Designing a helical minibinder against a MerR-type protein

A tyrosine at the head of a leucine-rich helix marked the binding site on this target, an HTH MerR-type domain-containing protein from a Bacteroidota bacterium. All structures and binding changes described here were computed by modelling each variant, and none was measured.

Target sequence: MPSTKRYYTLSEIATLLHVPEYQARRWVRLFLALPPRKMYRIPAESLPLLQKVRTGVYVHRLRGQELRAFVEGKANLPTAVDYPTLLRTLLAEIEACLKELGDPPLKEP

Starting binder, 67 residues: HLSKREKRKIVAEILETPVIKGRMVIRKVKRLAKAGKLRRARRMARRMKRVERRALRAARKFLAANQ

Here is the predicted structure of the unmutated complex.
């Protein structure tokens, strides 16, 4: 990845974080001290903060003040996240969605 | 020899992004289904299922190789 870029657009941030642009815009507005503008120039050093926001939202399912406390380092969550269990739960949820959608079963192993 | 803590860290590195992406995709699949776009919802869910299975398999392969 090129290491010399100092600023990113919202579109670039959304791509790097694998989130929709509207969500990147919301996070930039809520967690960075930048004035509202149509075209943001987001400092590259802000990426770790935005990644922490993403982790709080999608791994820990935090919202509102709990998310802000986590991002600001004022709340510590249990240090060990059981990612294999989370992924198995996620797979079960995806499979339930497919069953509800009437997805024909694929050839069974 | 990797410690149990080191193995858990590497597993987390393998699985964190897939978990985040999977949670985003499930929200979108449910939204598409509510909007009646069932073929698109099914396609997206099937694709994500393959991605998540591959990620879990990669983590298992790492653990098997480093017991």
């Amino acid at each position: 990845m090129p290491s010399t870029k100092r600023y990113y657009t919202l579109s670039e941030i959304a791509t790097l974080l694998h989130v929709p642009e509207y969500q990147a815009r919301r996070w930039v507005r809520l967690f960075l001290a930048l004035p509202p503008r149509k075209m943001y120039r987001i400092p590259a050093e802000s990426l770790p903060l935005l990644q922490k926001v993403r982790t709080g939202v999608y791994v820990h399912r935090l919202r509102g003040q709990e998310l802000r406390a986590f991002v600001e380092g004022k709340a510590n969550l249990p240090t060990a996240v059981d990612y294999p269990t989370l992924l198995r739960t996620l797979l079960a949820e995806i499979e339930a969605c497919l069953k509800e959608l009437g997805d024909p079963p694929l050839k069974e192993p | 020899h990797l410690s149990k803590r080191e193995k858990r860290k590497i597993v987390a590195e393998i699985l964190e992004t897939p978990v985040i992406k999977g949670r985003m995709v499930i929200r979108k699949v449910k939204r598409l289904a509510k909007a009646g776009k069932l073929r698109r919802a099914r396609r997206m869910a099937r694709r994500m299922k393959r991605v998540e299975r591959r990620a879990l398999r990669a983590a298992r392969k790492f653990l098997a190789a480093n017991q």

The binder's first helix ran past the target's Y83, Y58 and H18, while its second followed the target's L87, L91, I94, L98 and L101. Each round mutated the parent, the best design up to that point.

Round 1 introduced I20Y and A33F, and the predicted verdict was neutral for binding. In the first helix, the new tyrosine stayed against the target's R54 and Y58, left V59 and hydrogen-bonded to Y83, while F33 reached the target's E100 and L101. The binder's E16 traded its hydrogen bonds for a salt bridge with target R54, so gains and losses may have cancelled. The parent stayed.

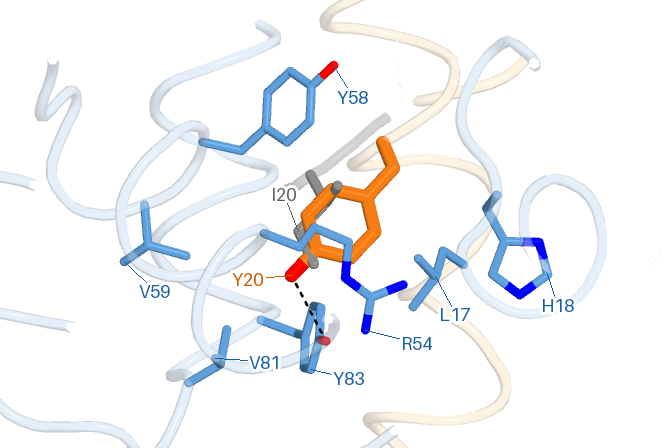
I20Y near target R54, Y58 and Y83, with the old side chain gray, the new one orange and target residues blue. Throughout, dashed lines are the polar contacts of just the one model drawn; some don't hold up in repeat predictions, and the text doesn't count them.

In terms of predicted binding, R27T and R46K left the binder on par with the parent in round 2. R27 had only grazed the target's Y58, and threonine found no lasting partner. In the second helix, K46 still touched target L98 but lost the salt bridge to D103, which was apparently dispensable. Neither mutation was kept.

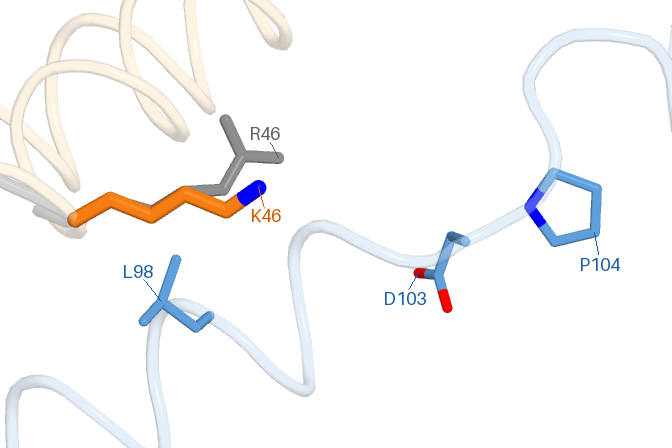
R46K beside target L98 and D103.

Introduced together in round 3, K21I, A33H, R46K and R60K were another neutral change for predicted binding. I21 preserved the contact with target H18, H33 reached E100 and L101, and K46 again let go of D103. Lysine at 60 removed a close approach between like charges at target R88, without evident benefit. The parent was unchanged.

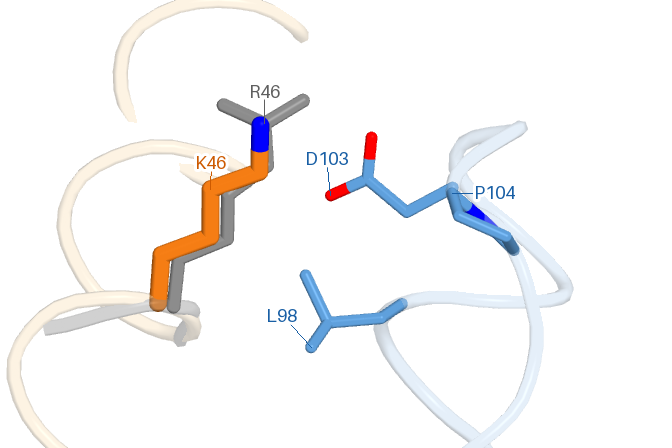
R46K with target L98, D103 and P104.

When introduced in round 4, T17I and I26Y improved predicted binding. T17 had lacked a stable partner, whereas isoleucine lay against the ring of target H18, plausibly adding nonpolar contact. Y26 kept the target's E93 and I94 but gave up L90, which the binder's M48 picked up. The pair shared the credit and passed into the new parent.

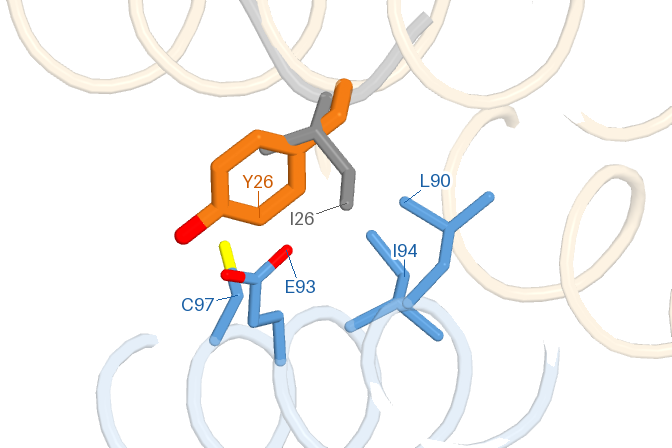
I26Y among target L90, E93, I94 and C97.

Following A12L and L56M in round 5, the binder was predicted to bind much more weakly. The small A12 had fitted against target Y83, but leucine lost that contact and only brushed R54, suggesting a shortage of room. M56 retained the target's P84 and L87 and added R88. Both mutations were dropped.

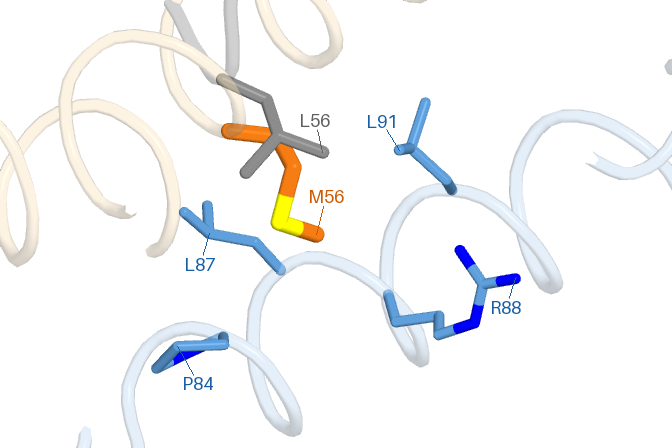
L56M beside target P84, L87 and R88.

Round 6 brought K21N and R42Y, predicted to be destabilizing for binding. The shorter asparagine scarcely reached target H18. Y42 spread over the target's L98, L101 and G102, but could not reproduce arginine's hydrogen bond to the L101 backbone. Either loss could have mattered, and the parent stood.

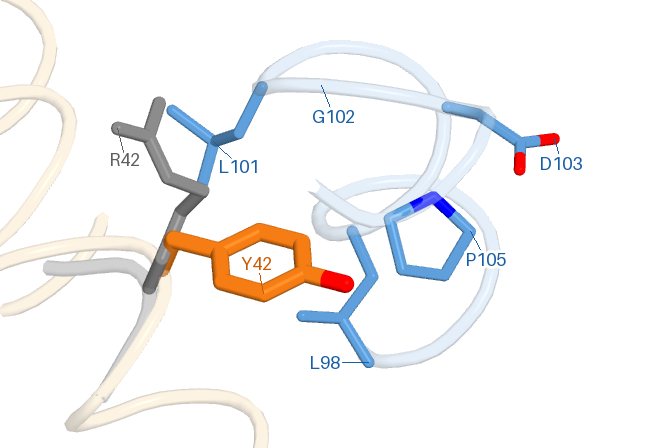
R42Y near target L98, L101 and G102.

In round 7, I20L and R27K presumably made the binder inferior to the parent in modelled binding. Isoleucine had touched both R54 and Y58 of the target, while leucine, the same size but branched differently, kept only R54. K27 withdrew from the like-charged target R63, which should have done little harm, so suspicion fell on position 20. Neither was retained.

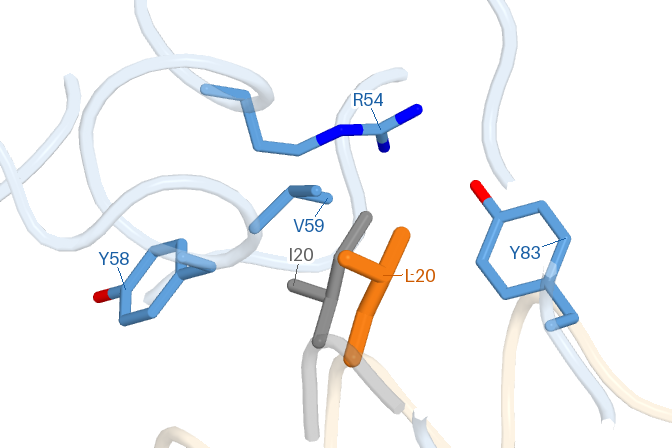
I20L beside target R54 and Y58.

Introduced in round 8, I20W, R42Q, R46M and R60K were a large setback for predicted binding. Tryptophan added target H18 to R54 and Y58, but Q42 lost the hydrogen bond to the L101 backbone and M46 lost the D103 salt bridge. K60 had no lasting contact. Bulk at 20 and the loss at 42 were both plausible causes, and the set was discarded.

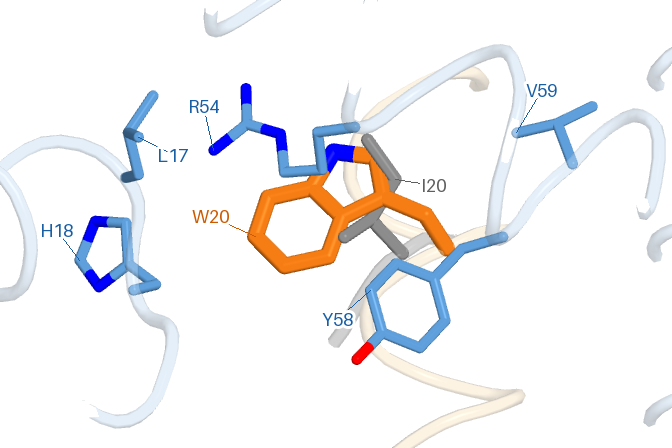
I20W against target H18, R54 and Y58.

When combined in round 9, R23D, A41Y, E52F and R53Y impaired predicted binding. Aspartate at 23 turned a like-charge encounter with target R61 into a salt bridge, but surrendered hydrogen bonds to the backbone of Y58 and V59. Y41 lost alanine's contact with target L101, F52 added I94, and Y53 stayed on L91. Charge complementarity did not rescue the group, and the parent remained.

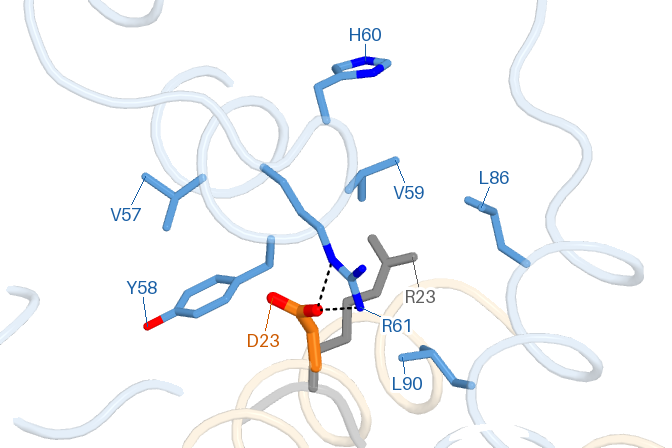
R23D near target Y58, V59 and R61.

Following K21N and R23Y in round 10, predicted binding was weaker. N21 again fell short of target H18. Y23 rested on the target's Y58, R61 and L90 but lacked arginine's hydrogen bonds to the backbone, which may have been worth more than the added surface. The pair was set aside.

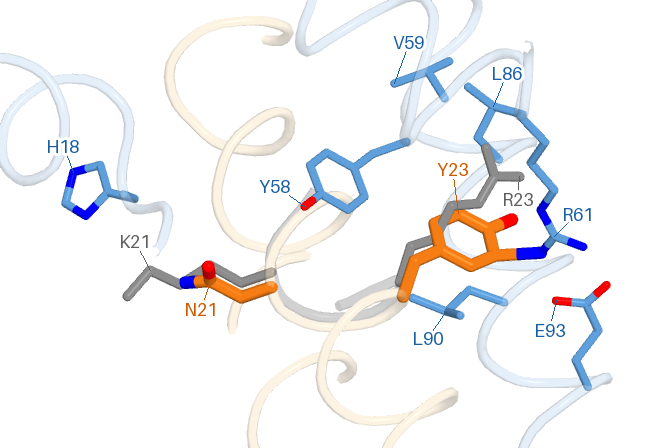
R23Y and K21N with target H18, Y58, R61 and L90.

Round 11 tested K21Q and R27K, with a neutral predicted verdict. Glutamine, one carbon longer than asparagine, maintained the contact with target H18, suggesting that this contact mattered more than charge at 21. K27 again left target R63, and its tolerance here pointed further toward I20L as the trouble in round 7. The parent stayed.

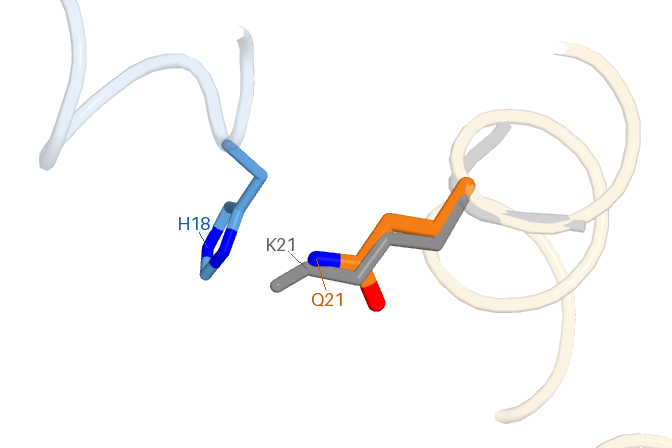
K21Q beside target H18.

In terms of predicted binding, Y26I and E52Q made the round 12 binder superior to the parent. The restored isoleucine regained target L90. Glutamine touched the same target leucines as glutamate had, L87, L90 and L91, but without placing a charge among them, a likely advantage. Both were carried forward, leaving only T17I and E52Q as differences from the start. Tyrosine at 26 had evidently not been essential.

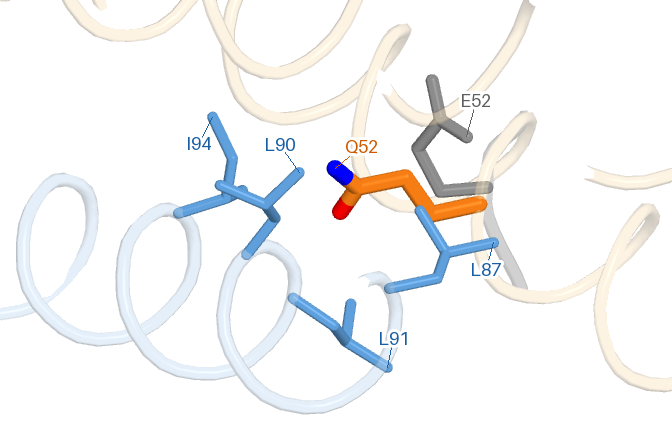
E52Q among target L87, L90 and L91.

Introduced in round 13, E16M and A33S were a severe setback for predicted binding. E16 had hydrogen-bonded to target T55 and leaned on Y83. The binder now adopted a different pose, with M16 against the target's R54, Y58 and L90, and S33 lost alanine's faint touch on L101. The shift obscured the cause, and the parent was retained.

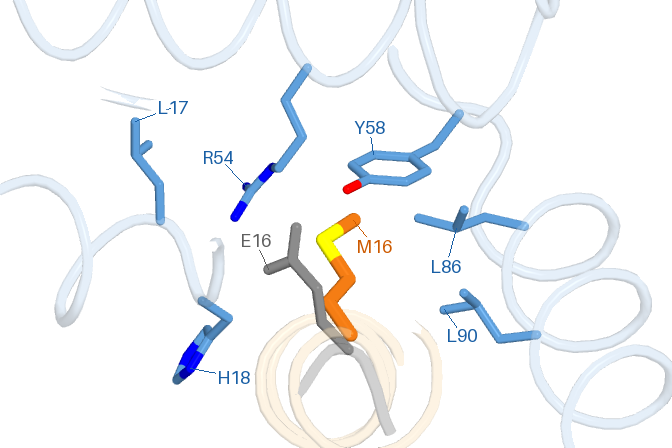
E16M near target R54, Y58 and L90, with the old binder laid onto the new pose.

When introduced in round 14, V29L and A45I greatly impaired predicted binding. L29 still met target C97, and I45 still met I94 and L98. Yet the binder's I26, A41 and R46 lost contacts with target L90, L101 and L98 respectively, as though the larger side chains had propped the surfaces apart. Neither was kept.

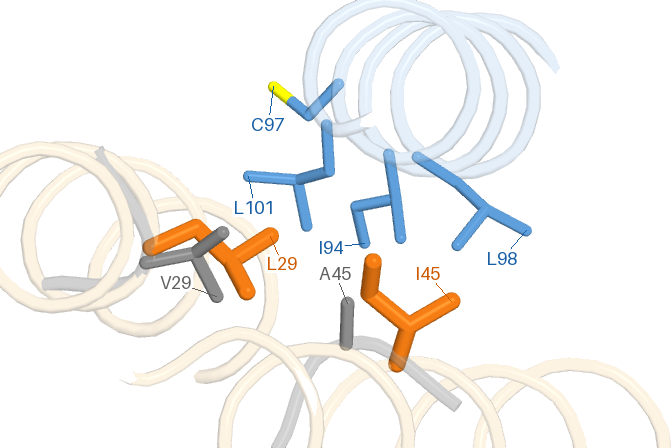
A45I and V29L facing target I94, C97 and L98.

Following E16M, P18I, G22A and Q52L in round 15, the binder was predicted to bind more strongly. L52 put a fully nonpolar side chain against the target's L90, L91 and I94. M16 now lay on target R54, V59 and Y83, while the binder's E13 formed a salt bridge with R54. I18 lost proline's contact with target L87 and A22 only skimmed L90, but replacing proline and glycine may have steadied the first helix. No mutation could be credited alone, though E16M was clearly not harmful in every setting. All four entered the parent.

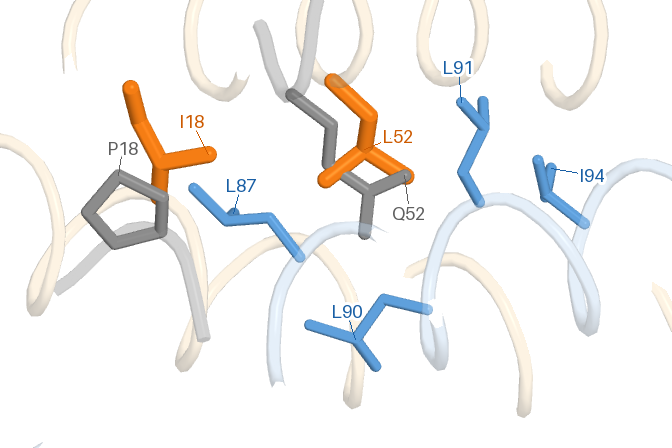
Q52L and P18I with target L87, L90, L91 and I94.

Round 16 combined R23F, M24V, A45R and A59L, predicted to be strongly destabilizing for binding. The pose changed. F23 abandoned the target's Y58 backbone for C97, and V24 retained only a slight touch on P20. R45 moved from target I94 and L98 toward L101, P104 and L106, and L59 from Y83 and P84 to L87 and L91. Enlarging two closely fitted alanines may have forced the move. The set was rejected.

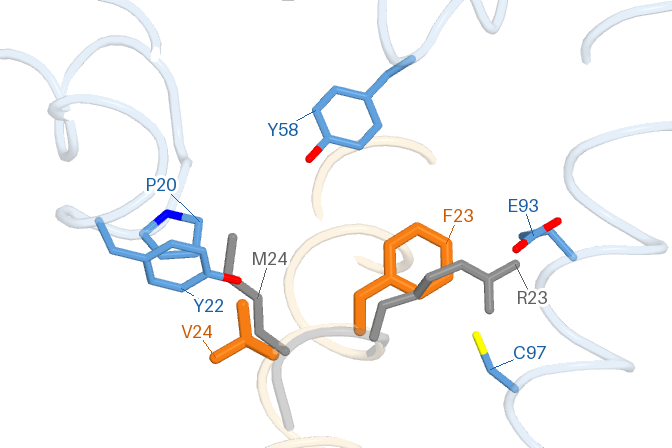
R23F and M24V near target P20, Y58 and C97, with the old binder laid onto the new pose.

The best design overall came from round 15 and carried E16M, T17I, P18I, G22A and E52L. Its modelled interface was confident, and its predicted binding was far better than that of the start.

Final binder: HLSKREKRKIVAEILMIIVIKARMVIRKVKRLAKAGKLRRARRMARRMKRVLRRALRAARKFLAANQ

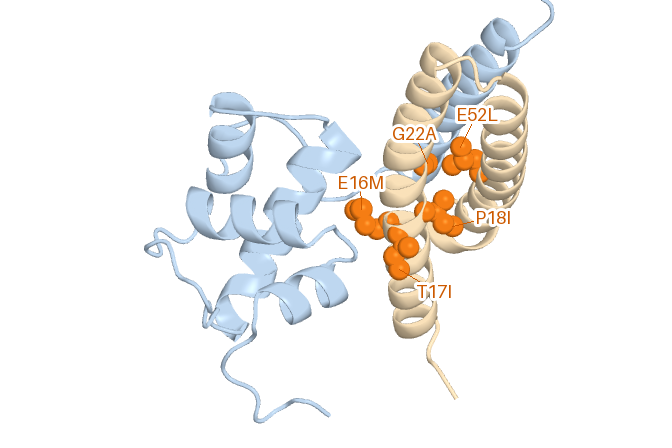
The final complex, with the target pale blue, the binder pale orange and side chains that differ from the start as orange spheres.

For this target, the predictions favored a close, largely nonpolar fit along the helix from Y83 to L101. Binder position 52, among the target's leucines, did best uncharged, with leucine in the best design. In the first helix, the favored combination had methionine at 16 against target Y83, isoleucine at 17 against H18 and isoleucine at 20 against R54 and Y58, with helix-friendly residues at 18 and 22. Position 21 tolerated lysine, glutamine or isoleucine, whereas both asparagine variants fared worse.

The predictions also favored arginines at binder positions 23 and 42, which hydrogen-bonded to the target backbone at Y58 and L101, and small side chains at 12, 29, 41, 45 and 59. Every variant that replaced those arginines or enlarged those small residues did worse, although each carried other mutations too. Such changes were the ones to avoid, while extra contacts at 33 and relief of like charges at 27 or 60 brought no predicted gain.